User: My target is ALG13, a subunit of the UDP-N-acetylglucosamine transferase involved in N-linked glycosylation. What site does my 78-residue minibinder cover?

Target sequence: MRVFVTVGTTSFDQLIQTVTKDKCIEVLRKKGFSEMVLQIGRGCEPSFSSHANMKLSWFRLKDCIKEEFQQADLVISHAGAGSCLEALSENKPLLIVTNDTLMGNHQTELADKLHTEECAYQSTVINLIQVLDTAHFESLKKFPSGQPSLFANYLDSLMDVG

Starting binder: GKTFEDVLKEAEKEYPDKFKNLIEYGSDEAYDELLDIVLEFLKKVLGISEEKIQKNLEDLVLGINLYMREYAKEKRAQ

Folding the sequences together gives this model.
């Protein structure tokens, strides 16, 4: 199985460093993952030893990132709306990692809501390995899709307008 | 009365390049910028209070981002 780790076009070096630690690799191996692909965005190039039991690769940007989501069996993503919604649209198990150094950018609200709806797991970098170890990704709910008007009508109802 | 679609019309009129960026790139930054604009325009166009926005913030963030994803998909398909 393959895990895709993405920070979009931003940087989140703590996430990349954590998922490449031996402890994290061992947890992922136990869950049946043998390949990790890292989108590092503007982050530092990862420094890691070769792992005989995990194929590691990284990139910054690709013309067709949709294939990385399609080939993944698990997506570990920063809390960016574009990255999270792409994983859900491809029906992939999603673990959202919030950056505890970010303030007031609504990423916490998105992650909290998707977690409450049981469409994703949520973690900080500090708790990531424990959440990976205990998660049952097969139990996540499928995320609904629709036309723009479906969500416009929902928003009107939420705001008592229309 | 005015609706969410009226909010979007006014926002796109004032910030057409931000909507173009979402359609073309679909980046996390494009979503973040439009979310902030749309939240501002909820107050400006619908008169929604800051308190009502904060009370419903998680639902608004998810719903607006979902709308924007389907909007961008529809525009790309033309």
């Amino acid at each position: 199985m393959r895990v895709f780790v993405t920070v979009g076009t931003t940087s989140f070096d703590q996430l990349i460093q954590t998922v490449t630690k031996d402890k994290c690799i061992e947890v992922l191996r136990k869950k049946g993952f043998s390949e990790m692909v890292l989108q590092i965005g503007r982050g530092c190039e990862p420094s890691f030893s070769s792992h005989a039991n995990m194929k590691l690769s990284w990139f910054r940007l690709k013309d067709c990132i949709k294939e990385e989501f399609q080939q993944a069996d698990l997506v570990i993503s920063h809390a960016g709306a574009g990255s999270c919604l792409e994983a859900l649209s491809e029906n992939k198990p999603l673990l959202i990692v919030t950056n505890d150094t970010l303030m007031g950018n609504h990423q916490t609200e998105l992650a909290d809501k998707l977690h409450t709806e049981e469409c994703a797991y949520q973690s900080t970098v500090i708790n990531l390995i424990q959440v990976l170890d205990t998660a049952h990704f097969e139990s996540l709910k499928k995320f609904p899709s629709g036309q723009p008007s479906l969500f416009a009508n929902y928003l009107d109802s939420l705001m008592d307008v229309g | 009365g005015k609706t969410f679609e009226d909010v979007l019309k006014e926002a796109e009129k004032e910030y057409p390049d931000k909507f173009k960026n979402l359609i073309e790139y679909g980046s996390d930054e494009a979503y973040d910028e439009l979310l902030d604009i749309v939240l501002e325009f909820l107050k400006k166009v619908l008169g929604i209070s800051e308190e009502k926005i904060q009370k419903n913030l998680e639902d608004l963030v998810l719903g607006i981002n979902l709308y924007m994803r389907e909007y961008a998909k529809e525009k790309r398909a033309q």

Advisor: The site spans the target's H78 to L85, H106 to L114, and a largely hydrophobic stretch from F143 to V161. The binder meets it mainly with helices 3 and 4, plus the start of helix 1. All structures here are predicted, and the binding outcomes are computed from them rather than measured. Each mutant is made from, and compared with, the best design so far, called the working design.

User: What does R69→V + E74→S do?

Advisor: Predicted affinity is lower. On binder helix 4, valine still touches the target's L85, but serine gives up glutamate's contact with target P148. The shorter side chains may cover this edge less well, though their effects can't be separated.

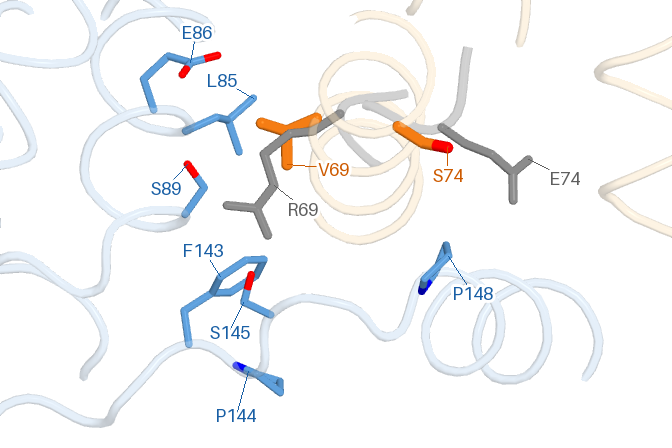
R69→V + E74→S near target L85 and P148, with old side chains gray, new ones orange and target residues blue. In every panel, a dashed line is a polar contact in that particular model; the discussion ignores those that don't recur across predictions.

User: And G63→D + Y67→W?

Advisor: This also lowers predicted affinity. Binder Y67 lies against the target's P148, F151 and A152, whereas tryptophan finds no stable partner. Aspartate reaches target F151, which glycine only grazes. Lost aromatic packing and a charge beside a hydrophobic ring are both plausible costs.

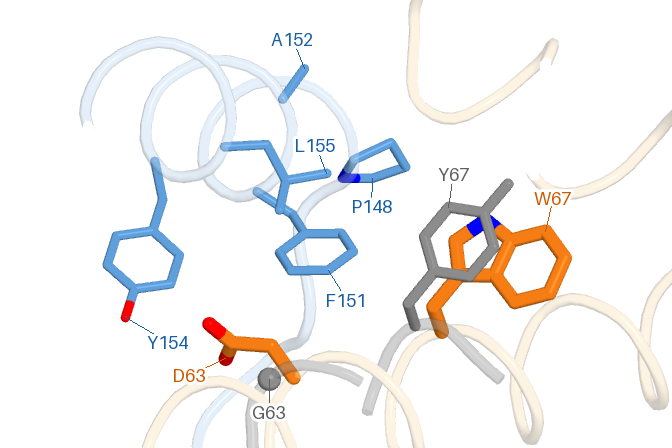
G63→D + Y67→W beside target P148, F151 and A152.

User: How about Y31→R + L66→A?

Advisor: Predicted affinity is far lower. On helix 3, arginine loses tyrosine's contacts with target A81, G82 and L85, and nearby binder D28 loses hydrogen bonds to target H78 and G82. Position 66 also leaves target F143 and F151. With both patches disturbed, neither change alone can be blamed.

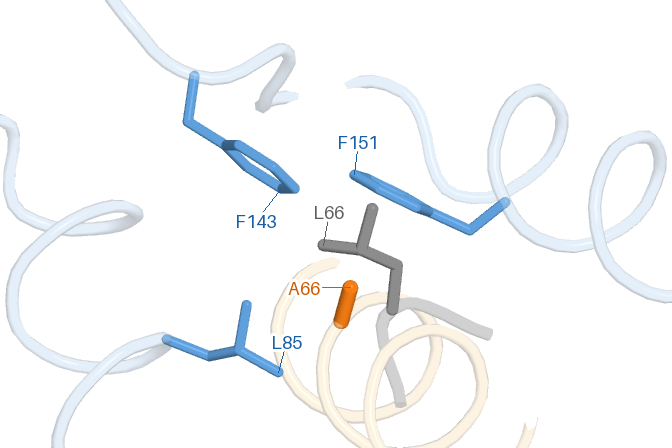
L66→A near target L85, F143 and F151.

User: What happens with L8→F + R69→H?

Advisor: Predicted affinity is higher, and this mutant becomes the working design. Position 8, in helix 1, has no stable target contact before or after, and histidine rests on target L85 as arginine does. The contacts don't explain the gain.

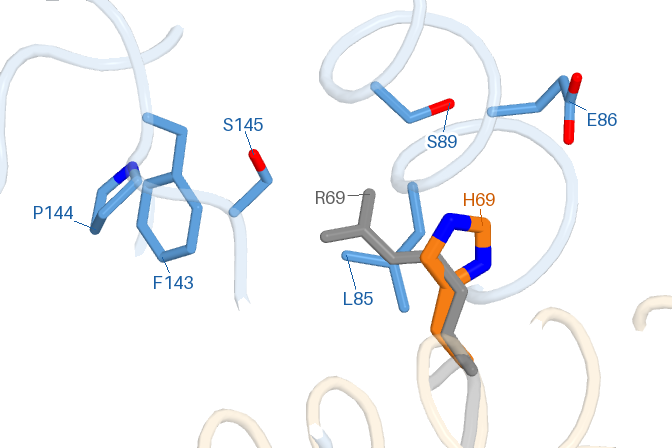
R69→H near target L85, E86 and S89.

User: What about L46→Y + L60→M?

Advisor: The mutant has lower predicted affinity. Tyrosine on helix 3 keeps target M159 but loses V161, while methionine on helix 4 only brushes target L158 and M159, which leucine packs against. The leucines probably fit this hydrophobic patch more closely.

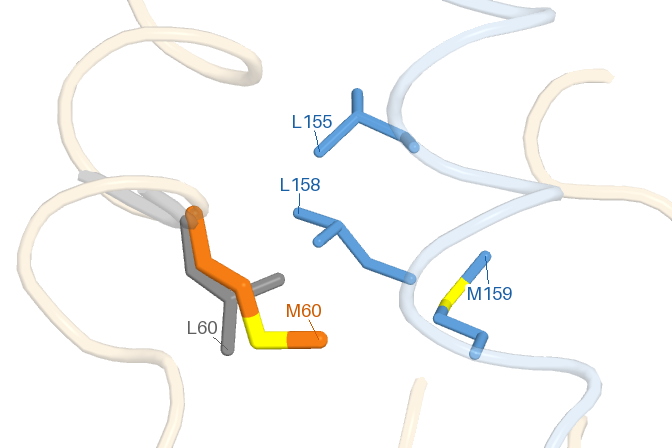
L60→M beside target L155, L158 and M159.

User: And D36→E + E74→L?

Advisor: Predicted affinity is about the same, so neither change is kept. Glutamate preserves aspartate's hydrogen bond to target H106, and leucine takes over the contact with target P148, which may be why little shifts.

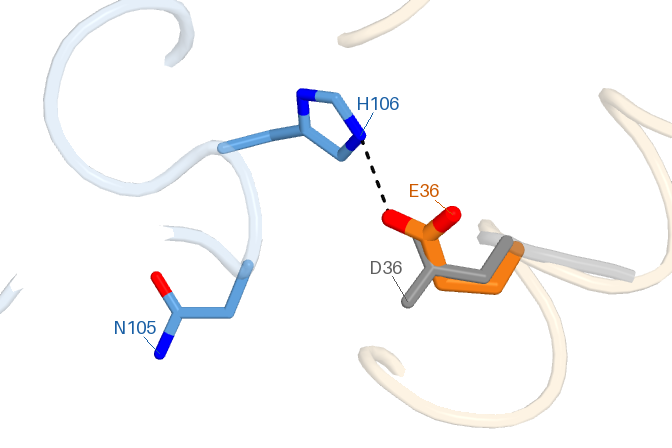
D36→E near target N105 and H106.

User: How does L60→I + N65→A fare?

Advisor: It leaves predicted affinity essentially level. Isoleucine holds target M159 but loses L158, and position 65 only skims the target with either side chain. Binder L62 picks up target L110, perhaps compensating. The working design stays.

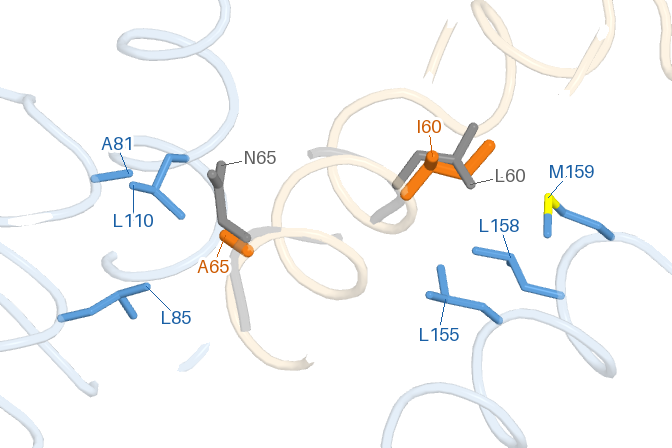
L60→I + N65→A among target L85, L110, L158 and M159.

User: What does L39→F + L66→A give?

Advisor: Higher predicted affinity, so both changes join the working design. Phenylalanine on helix 3 keeps leucine's contact with target H106, possibly benefiting from ring-to-ring packing. Alanine here retains target F143 and F151, and binder D59 gains a hydrogen bond to target Y154. Neither change earns sole credit, but alanine at 66, earlier part of a large drop, is tolerated in this setting.

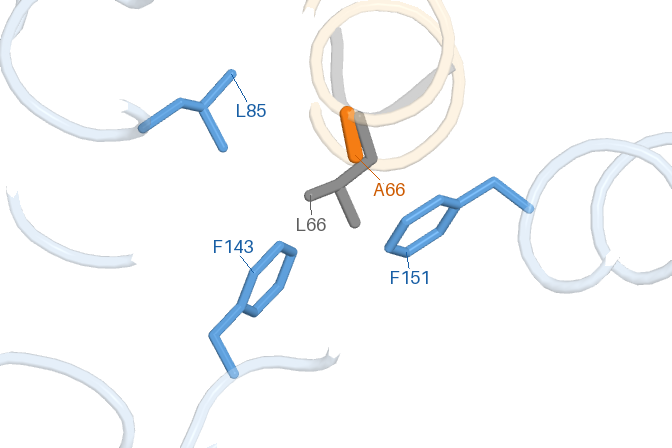
L66→A with target L85, F143 and F151.

User: And A66→I + Y67→A?

Advisor: Predicted affinity falls sharply. Isoleucine still meets target F143 and F151, but alanine at 67 loses the tyrosine's hold on target P148, F151 and A152. Together with the tryptophan mutant, this suggests that tyrosine suits the spot, although it is never replaced alone.

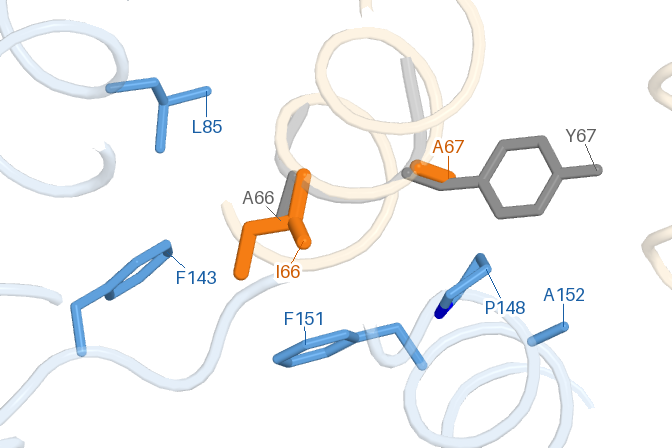
A66→I + Y67→A facing target F143, P148, F151 and A152.

User: What about L57→V + E74→A?

Advisor: Predicted affinity hardly moves, and the working design stands. Valine keeps leucine's contact with target E109, and alanine removes what is by now only a glancing touch on target P148. Both positions appear peripheral.

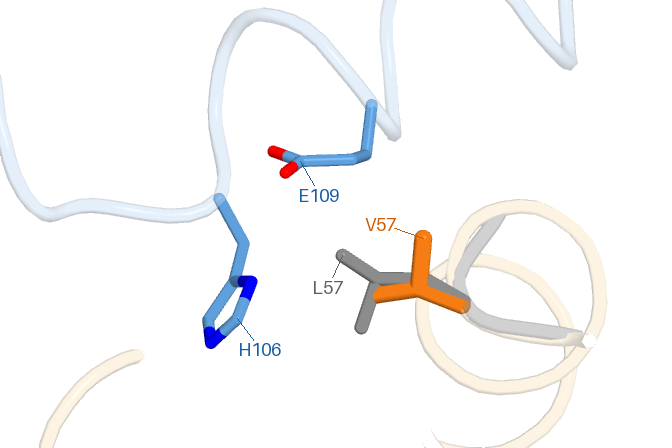
L57→V near target H106 and E109.

User: How about E58→D + E74→Q?

Advisor: There is no real difference in predicted affinity, so neither is adopted. Aspartate still contacts target E109 and K113, with its negative charge close to target D112 and now E109 too. Glutamine, like glutamate, merely grazes target P148. Swapping one acid for another presumably leaves any repulsion unresolved.

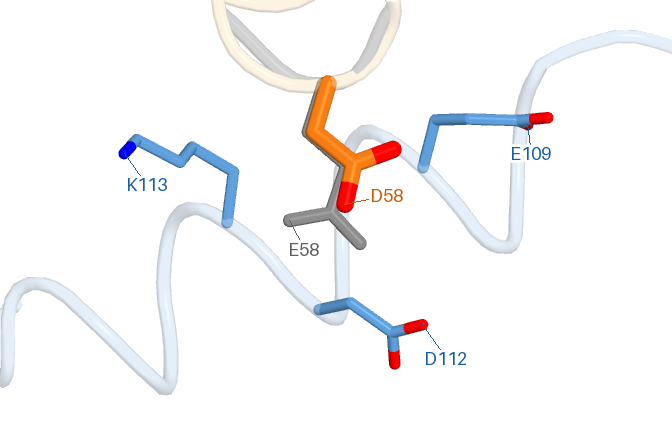
E58→D beside target E109, D112 and K113.

User: What comes of K52→Q + L57→A?

Advisor: Predicted affinity is roughly unchanged, and the working design remains. Glutamine loses lysine's salt bridge to target D160, along with its packing and backbone hydrogen bond at target M159. Alanine scarcely reaches target E109. These contacts seem to add little, as is common for polar interactions that compete with water.

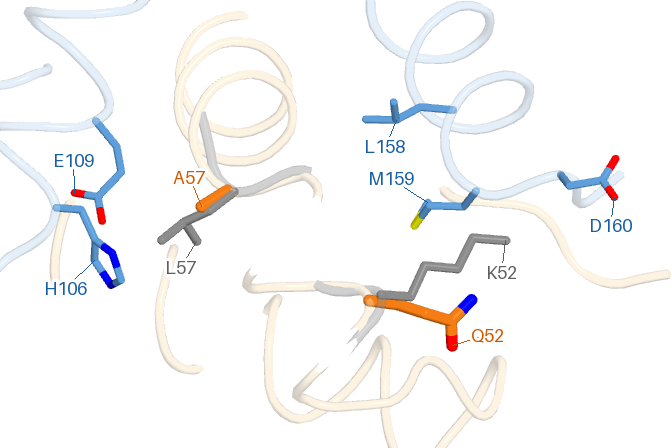
K52→Q + L57→A near target E109, M159 and D160.

User: And D59→M + I64→Y?

Advisor: Predicted affinity is much lower. Methionine touches target K113, Y154 and L158 but cannot reproduce aspartate's salt bridge to K113 or hydrogen bond to Y154. Tyrosine makes only faint contact with target L155, where isoleucine packs. The lost polar pairing, the bulky ring or both could be responsible.

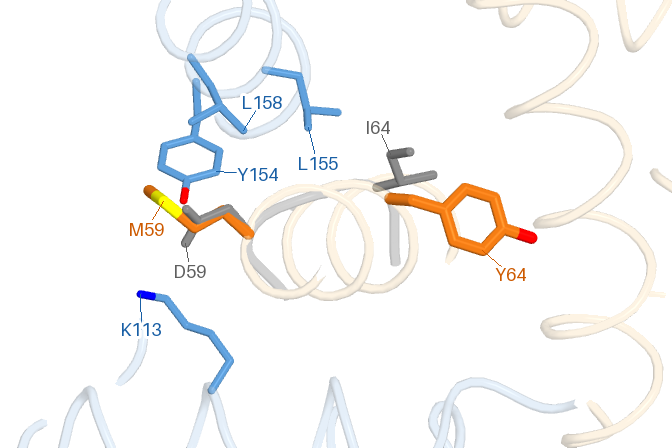
D59→M + I64→Y with target K113, Y154, L155 and L158.

User: What does F4→Y + E74→D do?

Advisor: It gives far lower predicted affinity, with no reliable placement of the binder, so new contacts can't be read. In the working design, F4 on helix 1 sits against target L155 and M159 and makes a backbone hydrogen bond to target D156. A hydroxyl might be costly in that hydrophobic setting. Other mutants tolerate changes at 74, which points tentatively to position 4 without isolating it.

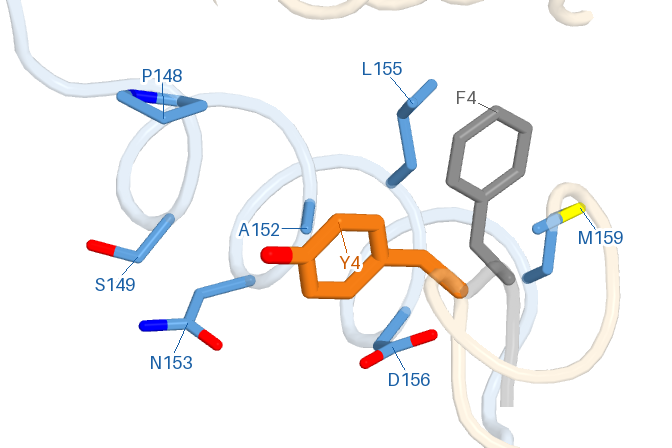
F4→Y laid onto the working design's pose, near target L155, D156 and M159.

User: How does E58→D + E70→H turn out?

Advisor: Predicted affinity is lower. Histidine keeps the hydrogen bond to the backbone of target G146 but loses glutamate's packing with target S145 and F151. Binder D28 also loses hydrogen bonds to the target backbone. Position 58 keeps its partners, and E58→D appears in an earlier neutral mutant, so position 70 is the likelier cause, though unproven.

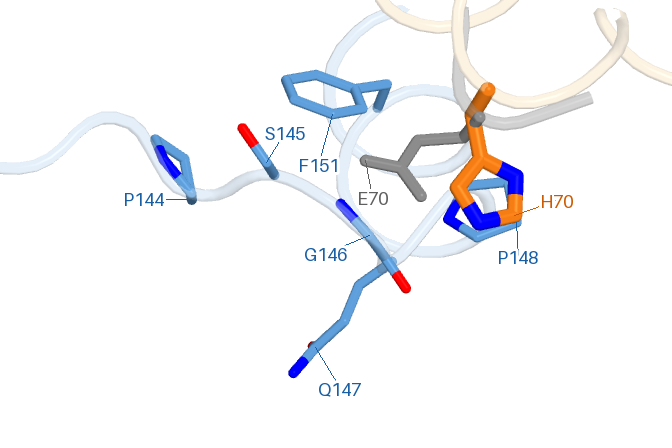
E70→H beside target S145, G146, P148 and F151.

User: And E5→K + D59→E?

Advisor: Predicted affinity stays about level, and neither change is kept. Lysine on helix 1 still touches target A152 and adds a hydrogen bond to target S149. Glutamate retains the salt bridge to target K113 without the hydrogen bond to target Y154, suggesting that the charge may matter more than that bond.

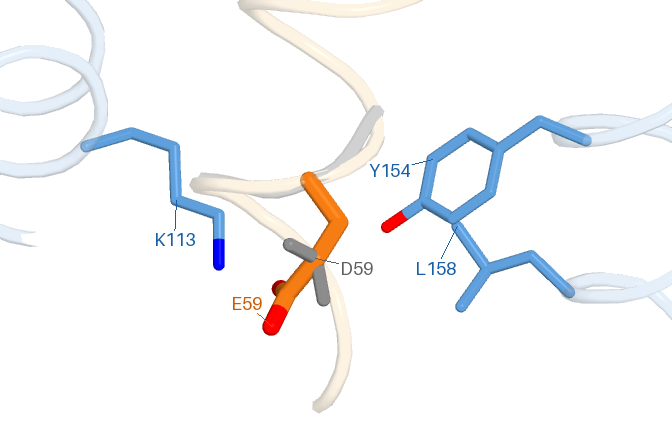
D59→E near target K113, Y154 and L158.

User: Which design is best overall?

Advisor: The one carrying L8→F + L39→F + L66→A + R69→H. Its predicted affinity is higher than the starting binder's, and its interface is modelled with confidence.

Final binder: GKTFEDVFKEAEKEYPDKFKNLIEYGSDEAYDELLDIVFEFLKKVLGISEEKIQKNLEDLVLGINAYMHEYAKEKRAQ

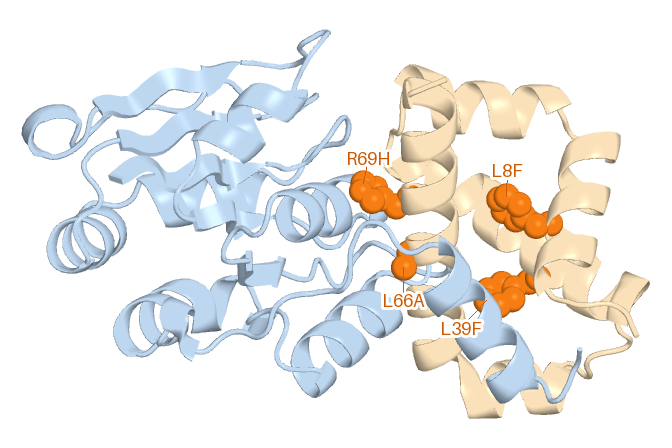
The whole final complex, with the target pale blue, the binder pale orange and side chains that differ from the start as orange spheres.

User: So what does this target want from a binder?

Advisor: The predictions favor closely fitted hydrophobic side chains along the target's P148 to M159: phenylalanine at binder position 4, leucine at 46, leucine or isoleucine at 60, isoleucine at 64 and tyrosine at 67. The best model also sets binder Y31 against target A81 and G82, F39 against target H106, A66 against target F143 and F151, and H69 against target L85.

Around that packing, they favor an acid at binder position 59 for target K113, glutamate at 70 for the target loop around G146, and intact hydrogen bonds from binder D28 to the target's H78 to S83 segment. Binder positions 52, 57 and 74 look more forgiving.

They disfavor mutants that add polarity at 4 or 63, put arginine at 31, replace tyrosine at 67, remove the charge at 59, or bring tyrosine into 46 or 64. Because the changes come in pairs, these preferences for individual positions remain inferences.